# Designing a nanobody against a Clostridium thioredoxin family protein

A glycine, the one amino acid without a side chain, ends a helix on the surface of our target, a thioredoxin family protein from Clostridium. The site spans this helix, the loop after it and a second helix. The binder is a nanobody.

Target sequence: MMMKITASKEVENLINNEPISIVYFTGTTCMACDVIKEKVSEIIKGYPKVKMGIINGEEEVKLAADYSVFSLPLLILYVDGKESFRASRNFSVLEFTEILDRYYTMMEL

Starting nanobody: QVQLQESGGGLVQPGGSLRLSCAASGTTVSSSLMGWYRQAPGKERELVASINRRGRTTYAESVEGRFTISRDNVKNTLYLQMNSLKPEDTAMYYCRDMMTGSWGQGTQVTVSS

In silico complex, binder last:
């Protein structure tokens, strides 16, 4: 499930209320951002308890800085409220799904 | 190059069963997130079942309890056992490697008296 986020409290609620969550910082002028978003969106359909929040990092500059996001796109994986993995536009789908598989299984989801 | 070939579709009466097969090459079904999708006339493709590398399965609400996804790692083949079929299950069924985005060509399932 994906949701658009524009406020820090929404990010905190996602991270702290979900066993596994993804925070994805994107931009409207970034074509690679849409391709990566769509790929991740399809993959998480196989992991129904994973939630994804989408933040426009071009609009929410302060929010992006608060999470140490200084270039777009950036994907951050949270497990049990803690950052477990982050990746830029060059992330490996294989690496991402291996990490996701491991945590999803360890948490018996 | 990933190649996926579905088979096992056909015409069946309501309440009947079918088993779909998806033979894979260029990918290993046990090393990917694999899924069965379906597309009914006039509707978008929808995921009906998935199986991940660790064997964990998911099902769409409309098929849970009636459909079972599985795989045979020796034959490198993905399966969908479809029981208690309903007219609403009529669709073209597609196998997909969800990590690469590769699709099969589809097999038709028609549930009609």
């Amino acid at each position: 499930m994906m949701m658009k986020i524009t406020a820090s409290k929404e990010v905190e609620n996602l991270i702290n209320n979900e066993p596994i969550s993804i925070v994805y910082f994107t931009g409207t002028t970034c074509m690679a951002c849409d391709v990566i978003k769509e790929k991740v969106s399809e993959i998480i359909k196989g992991y129904p308890k994973v939630k994804m929040g989408i933040i426009n990092g071009e609009e929410e500059v302060k929010l992006a800085a608060d999470y140490s996001v200084f270039s777009l796109p950036l994907l951050i994986l949270y497990v049990d409220g803690k950052e477990s993995f982050r990746a830029s536009r060059n992330f490996s789908v294989l690496e991402f799904t291996e990490i996701l598989d491991r945590y999803y299984t360890m948490m018996e989801l | 190059q990933v190649q996926l070939q579905e088979s096992g579709g056909g015409l069946v009466q309501p309440g009947g069963s079918l088993r779909l097969s998806c033979a894979a090459s260029g990918t290993t079904v046990s090393s990917s997130l694999m899924g069965w999708y379906r597309q009914a006339p006039g509707k978008e493709r929808e995921l009906v079942a998935s199986i991940n590398r660790r064997g964990r399965t998911t099902y769409a609400e409309s098929v849970e309890g009636r459909f079972t996804i599985s795989r045979d790692n020796v034959k490198n083949t993905l399966y969908l056992q479809m029981n208690s079929l309903k007219p609403e299950d009529t669709a073209m069924y597609y196998c997909r490697d969800m990590m690469t985005g590769s699709w099969g060509q589809g097999t038709q399932v028609t549930v009609s008296s």

Nothing here is measured: all structures and effects on binding come from computer prediction. Numbering runs sequentially along each chain, not by an antibody scheme.

At the start, the nanobody's CDR1 loop meets target Ile43 and Gly46, while CDR2 reaches target Pro48 and the stretch from Thr97 to Leu109. CDR3 touches target Glu42, Leu94 and Thr97, and the framework adds contacts with target Glu42 and Lys45. Every mutation is in the nanobody, and each trial is compared with the template, the best design so far.

1. Met98 in CDR3 only grazes target Glu42, Ile43, Lys45 and Gly46. If the template acquires M98Y, which way does predicted binding move? Sharply enough downward to count as plainly worse, so the template stays. The variant has no reliable placement on the target. A rigid aromatic ring may fit poorly where a flexible methionine sits.

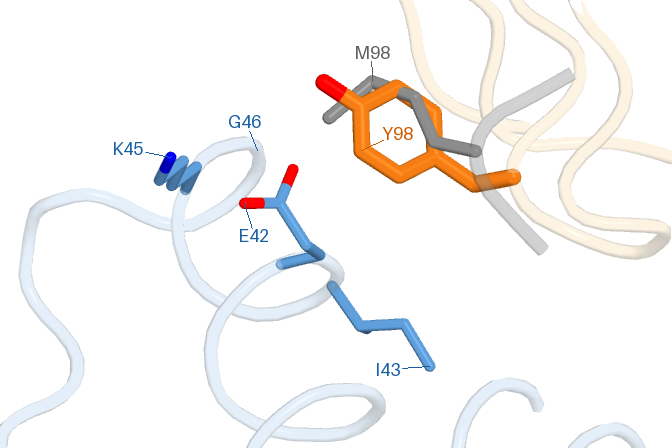
M98Y overlaid on the template's pose near target Glu42, Ile43, Lys45 and Gly46, with the old side chain gray, the new one orange and target residues blue. In every panel, a dashed line is a polar contact in that particular model; the discussion ignores those that don't recur across predictions.

2. Arg54 in CDR2 lies against target Asp101 and Thr105, while Thr100 in CDR3 makes no lasting contact. Are R54Q and T100Q together favourable or unfavourable? Favourable, the prediction says, and the pair enters the template. Gln54 hydrogen-bonds to target Thr105, and Gln100 stays clear of the target. The new bond is a plausible reason, but neither mutation is tested alone.

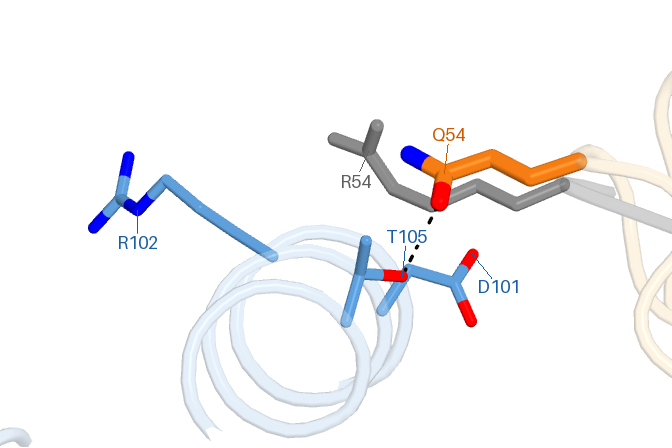
R54Q beside target Asp101, Arg102 and Thr105.

3. Ser50 in CDR2 brushes target Gly46. Does S50N make the nanobody stick better? No, predicted binding stays roughly where it was, and Ser50 is kept. Asn50 hydrogen-bonds to the backbone of target Lys45, but the nanobody's Arg53 loses its hydrogen bonds and packing with target Thr97. Gain and loss may cancel.

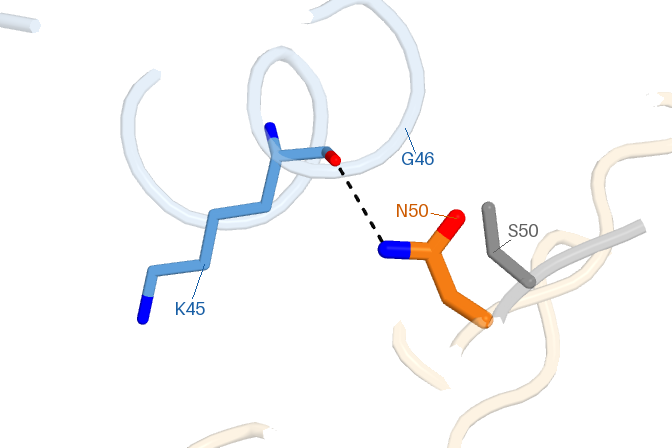
S50N beside target Lys45 and Gly46.

4. In CDR2, Asn52 hydrogen-bonds to target Asp101. Arg53 forms a salt bridge with that aspartate, and packs against and hydrogen-bonds to target Thr97. How does a variant with N52Y and R53V fare? Far worse in the prediction, and it is set aside. No convincing complex emerges. Removing neighbouring partners of target Asp101 could be responsible, as could the tyrosine's bulk or the valine's short reach.

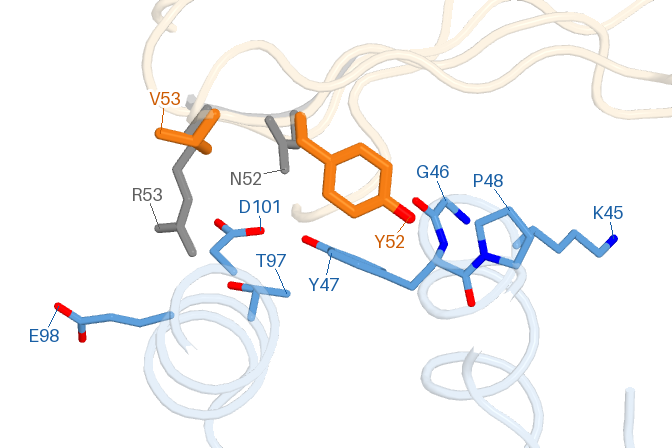
N52Y and R53V overlaid on the template's pose near target Tyr47, Thr97, Glu98 and Asp101.

5. Ser50 still lightly touches target Gly46. Is S50I better, worse or the same? Predicted binding is much worse, so the serine remains. The model cannot dock this variant with confidence. Since asparagine is tolerated here, size alone is an unlikely cause. A branched, nonpolar side chain may sit badly beside the target's exposed backbone.

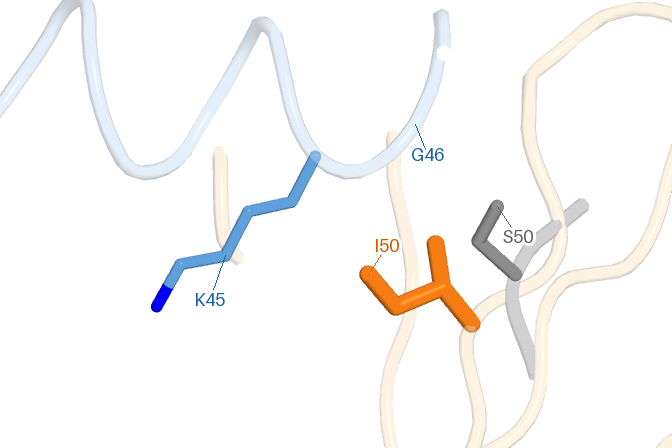
S50I beside target Lys45 and Gly46.

6. Arg53 spans target Thr97 and Asp101. Where does binding go if the template takes on R53N alone? Steeply downward, most likely, and the mutation is dropped. The nanobody's position becomes uncertain. Asparagine can form hydrogen bonds, but it is probably too short to cover this part of the target helix.

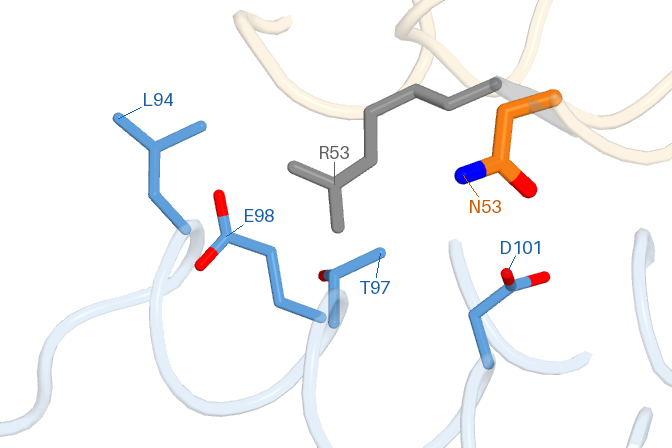
R53N beside target Leu94, Thr97, Glu98 and Asp101.

7. Arg56 in CDR2 rests on target Tyr104 and Leu109 and hydrogen-bonds to the backbone of the latter. Is R56M favourable or unfavourable? Strongly unfavourable as modelled, so Arg56 stays. No dependable pose is found. Methionine keeps much of the length but loses the charged, hydrogen-bonding tip, which suggests that the tip matters here.

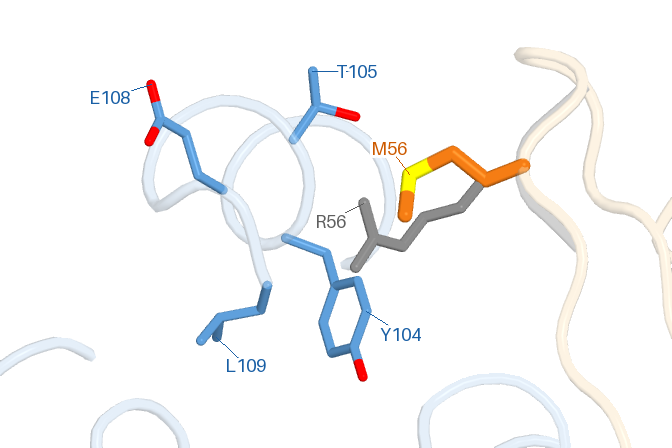
R56M overlaid on the template's pose near target Tyr104, Thr105, Glu108 and Leu109.

8. Ser50 skims target Gly46, Thr58 in CDR2 packs against target Pro48, and Met98 grazes the helix around target Ile43. Do S50Y, T58G and M98L together improve binding? No, they are predicted to weaken it greatly, and none is kept. The variant lacks a credible pose. Crowding by Tyr50 and lost packing at Gly58 are both possible, but the mutations cannot be judged separately.

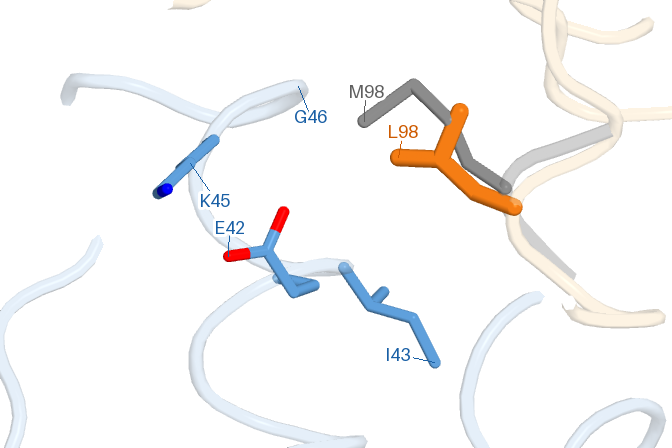
M98L overlaid on the template's pose near target Glu42, Ile43, Lys45 and Gly46.

9. Arg53 retains its hydrogen bonds to target Thr97 and its salt bridge to target Asp101. How does R53M fare? It fares better in the prediction and becomes the template. Met53 packs against both residues. Nanobody Asn52 now meets target Tyr47, and Gln54 hydrogen-bonds to target Asp101, although Arg56 leaves target Tyr104 and Met99 leaves target Val93. Set beside the asparagine result, this suggests that position 53 needs reach and packing more than charge.

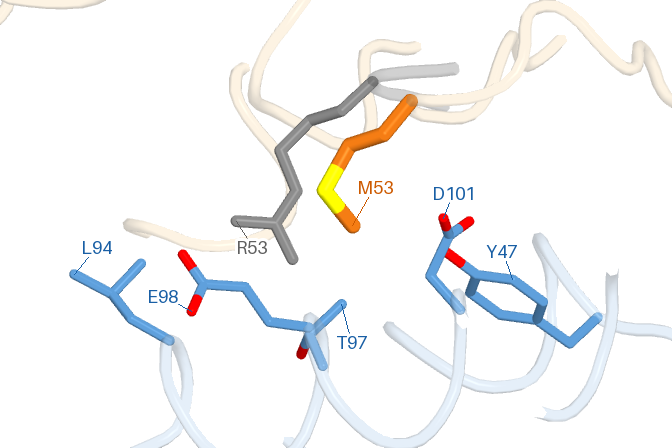
R53M beside target Tyr47, Leu94, Thr97 and Asp101.

10. Met53 lies on target Thr97 and Asp101, Gln54 hydrogen-bonds to target Asp101 and touches Thr105, and Thr58 covers target Gly46 and Pro48. With M53R, Q54L and T58R, is binding better, worse or the same? Far worse, as computed, and the template holds. Arg53 restores the salt bridge, Leu54 packs against target Asp101, and Arg58 hydrogen-bonds to the backbone of target Lys45. These contacts do not explain the drop, though undoing R53M may contribute.

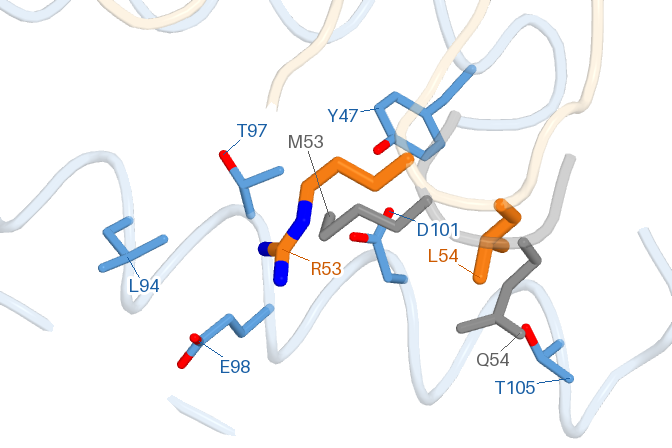
M53R and Q54L beside target Thr97, Glu98, Asp101 and Thr105.

11. Leu33 in CDR1 nestles against target Ile43, Gly46 and Tyr47. Which way would L33T move binding? A long way down, the model predicts, so Leu33 stays. Thr33 hydrogen-bonds to target Tyr47 but gives up the packing, and nanobody Thr58 loses target Gly46. New CDR2 contacts with target Asp101 and Thr105 do not compensate. This patch seems to prefer a larger nonpolar side chain.

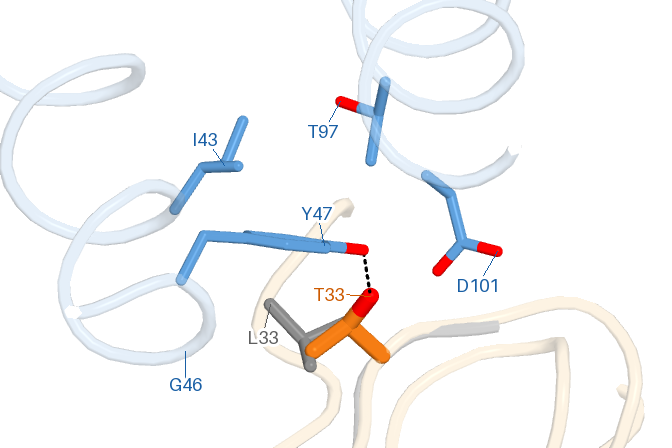
L33T beside target Ile43, Gly46 and Tyr47.

12. Ser32 in CDR1 has no stable contact, Gln54 meets target Asp101 and Thr105, and Thr58 meets target Gly46 and Pro48. Are S32T, Q54L and T58N jointly favourable or unfavourable? They are predicted to be favourable, and all are carried forward. The pose shifts: Leu54 lies across target Thr97, Glu98 and Asp101, Asn58 touches target Gly46, and Thr32 remains out of contact.

Nanobody Asn52 now hydrogen-bonds to target Tyr47, and Arg56 packs against it. Leu33 trades target Ile43 and Gly46 for Glu42, while framework Tyr37 loses its hydrogen bond to that glutamate. Q54L also appears in trial 10, so the gain may depend on the combination.

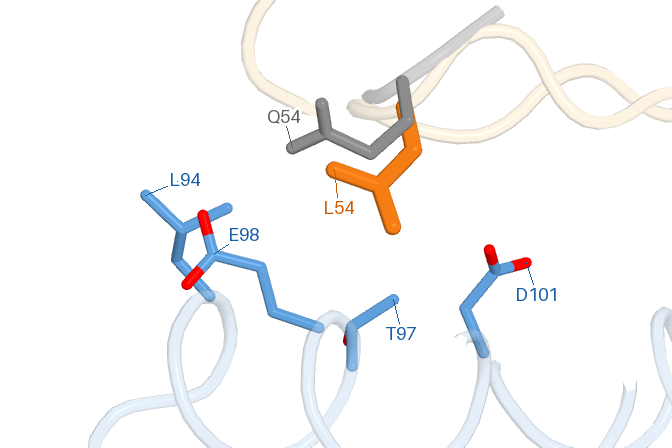
Q54L near target Leu94, Thr97, Glu98 and Asp101, with the earlier nanobody overlaid on the new pose.

13. Thr28 in CDR1 has no persistent contact with the target. Does T28I make the nanobody stick better? No, predicted binding is much weaker, and Thr28 is retained. Ile28 is also out of contact, and Leu33 regains target Ile43. The contacts offer no explanation, though an effect on the loop's shape is conceivable.

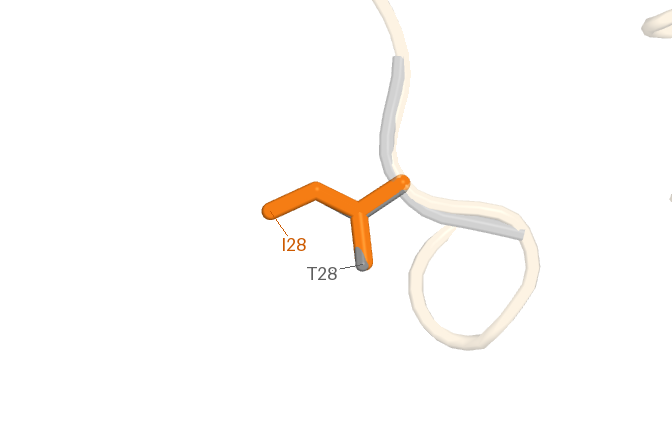
T28I with the earlier nanobody overlaid on the new pose and no target residue near enough to draw.

14. Arg96 in CDR3 forms a salt bridge with target Glu42 while lying close to the like charge of target Lys45. How does R96L fare? Much worse in the model, so the arginine stays. The variant has no trustworthy pose. Losing the salt bridge apparently outweighs any relief from repulsion.

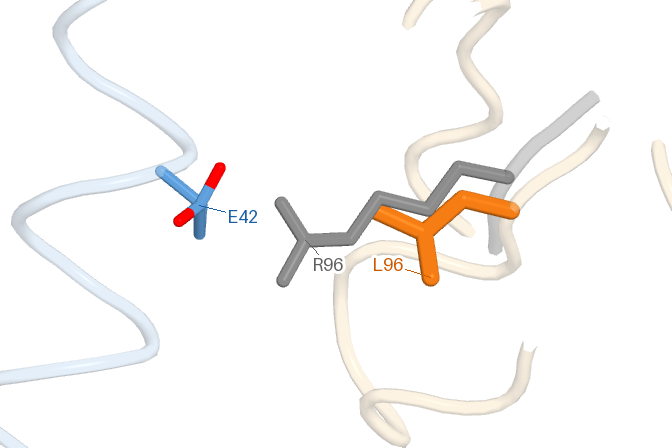
R96L beside target Glu42.

15. Leu54 packs along target Thr97, Glu98 and Asp101. Is L54R better, worse or the same? Far worse by prediction, and it is not adopted. Arg54 makes a salt bridge with target Asp101 and touches Thr105. The pose shifts, restoring earlier contacts of nanobody Leu33 and Tyr37 but separating Asn52 and Arg56 from target Tyr47. Leucine probably supports an arrangement worth more than the added charge pair.

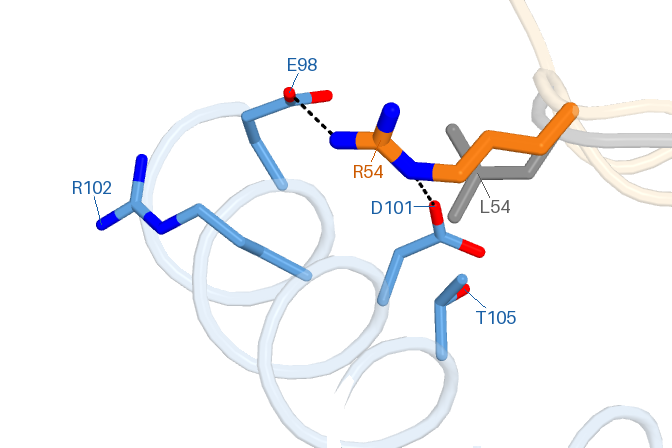
L54R near target Glu98, Asp101, Arg102 and Thr105, with the earlier nanobody overlaid on the new pose.

16. Leu33 touches target Glu42, and Asn58 touches target Gly46. Arg56 now packs against target Tyr47, pairs with Asp101 and hydrogen-bonds to Thr105. If the template acquires L33I, R56M and N58D, where does binding go? Far downward, most likely, and the set is discarded. No clear docking is found. R56M is a suspect, given trial 7, but this trial cannot apportion the loss.

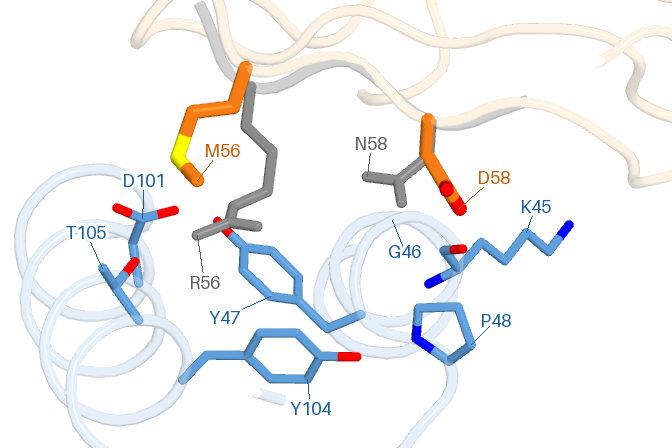
R56M and N58D overlaid on the template's pose near target Gly46, Tyr47, Asp101 and Thr105.

17. Arg56 links target Tyr47, Asp101 and Thr105. Is R56A favourable or unfavourable? It is computed to be very unfavourable, leaving the template unchanged. Ala56 holds no contact, and the pose shifts. Nanobody Asn52 swaps target Tyr47 for Asp101, and Leu54 loses target Thr97. As with methionine, the missing charged tip is a likely cause, here compounded by lost reach.

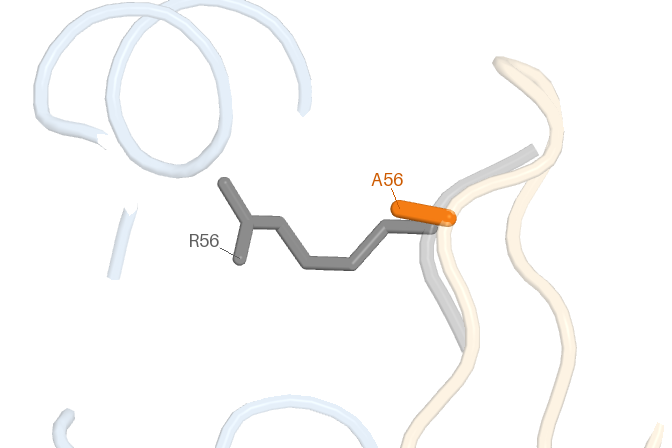
R56A with the earlier nanobody overlaid on the new pose and no target residue near enough to draw.

18. Ser50 brushes target Gly46, Leu54 covers target Thr97, Glu98 and Asp101, and Arg96 pairs with target Glu42. Do S50G, L54F and R96V improve binding? No, the prediction is far poorer, and none is carried forward. Phe54 keeps the leucine's partners and Asn58 gains target Lys45, but Gly50 and Val96 lose touch with the target. The missing salt bridge would fit trial 14, though the other mutations may contribute.

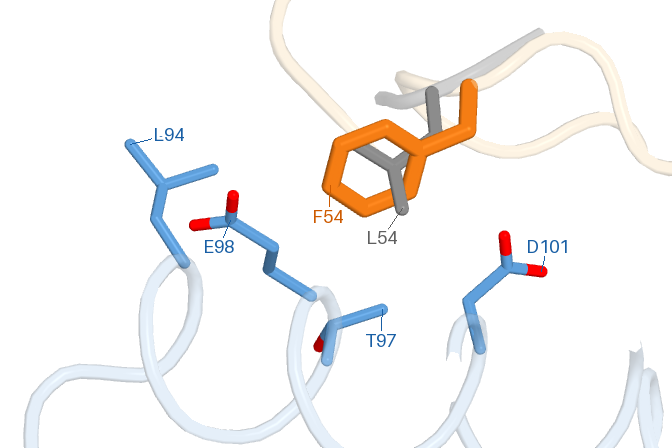
L54F beside target Leu94, Thr97, Glu98 and Asp101.

19. Leu33 rests against target Glu42. How does L33I fare alone? Better, according to the prediction, and it joins the template. Ile33 packs against target Ile43 instead, plausibly a better match because both side chains are nonpolar. Its presence in the weaker variant of trial 16 shows how a combination can hide a useful mutation.

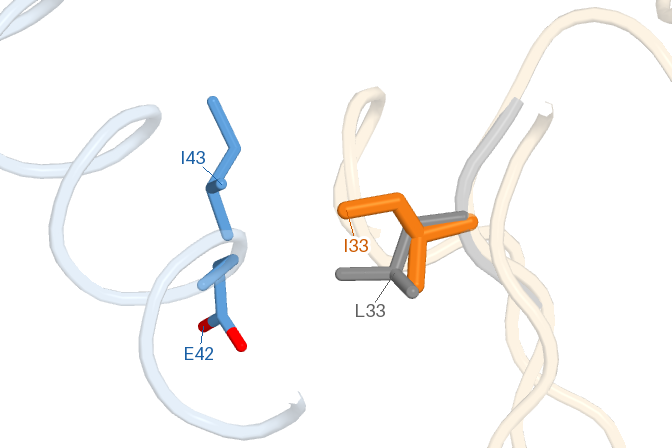
L33I beside target Glu42 and Ile43.

The design from trial 19 is the best overall. It differs from the start by S32T, L33I, R53M, R54L, T58N and T100Q, has a confidently modelled interface and is predicted to bind far better.

Final nanobody: QVQLQESGGGLVQPGGSLRLSCAASGTTVSSTIMGWYRQAPGKERELVASINMLGRTNYAESVEGRFTISRDNVKNTLYLQMNSLKPEDTAMYYCRDMMQGSWGQGTQVTVSS

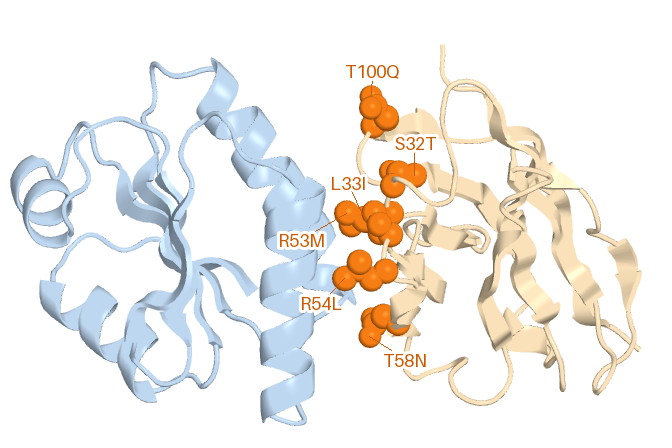
The final complex, with the target pale blue, the nanobody pale orange and side chains that differ from the start as orange spheres.

## What this target wants from a binder

The predictions favour nonpolar packing on both target helices. Nanobody Ile33 meets target Ile43, Met53 covers target Val93, Leu94 and Thr97, and Leu54 lies along target Thr97, Glu98 and Asp101. Nanobody Met99 adds packing on target Lys39, Glu42 and Ile43, and framework Leu47 on target Lys45, though neither is varied here.

They also favour arginine at nanobody positions 56 and 96. Arg56 joins target Tyr47, Asp101 and Thr105, while Arg96 pairs with target Glu42. Small polar residues complete the interface, with Asn52 hydrogen-bonding to target Tyr47 and Asn58 to the backbone of target Lys45, although their separate contributions are untested.

The predictions argue against removing either arginine, and against threonine at nanobody position 33, isoleucine at 28 or 50, asparagine at 53 and tyrosine at 98. They also discourage adding positive charge simply because the target is acidic: methionine at 53 and leucine at 54 are each modelled to bind better than an arginine that pairs with target Asp101.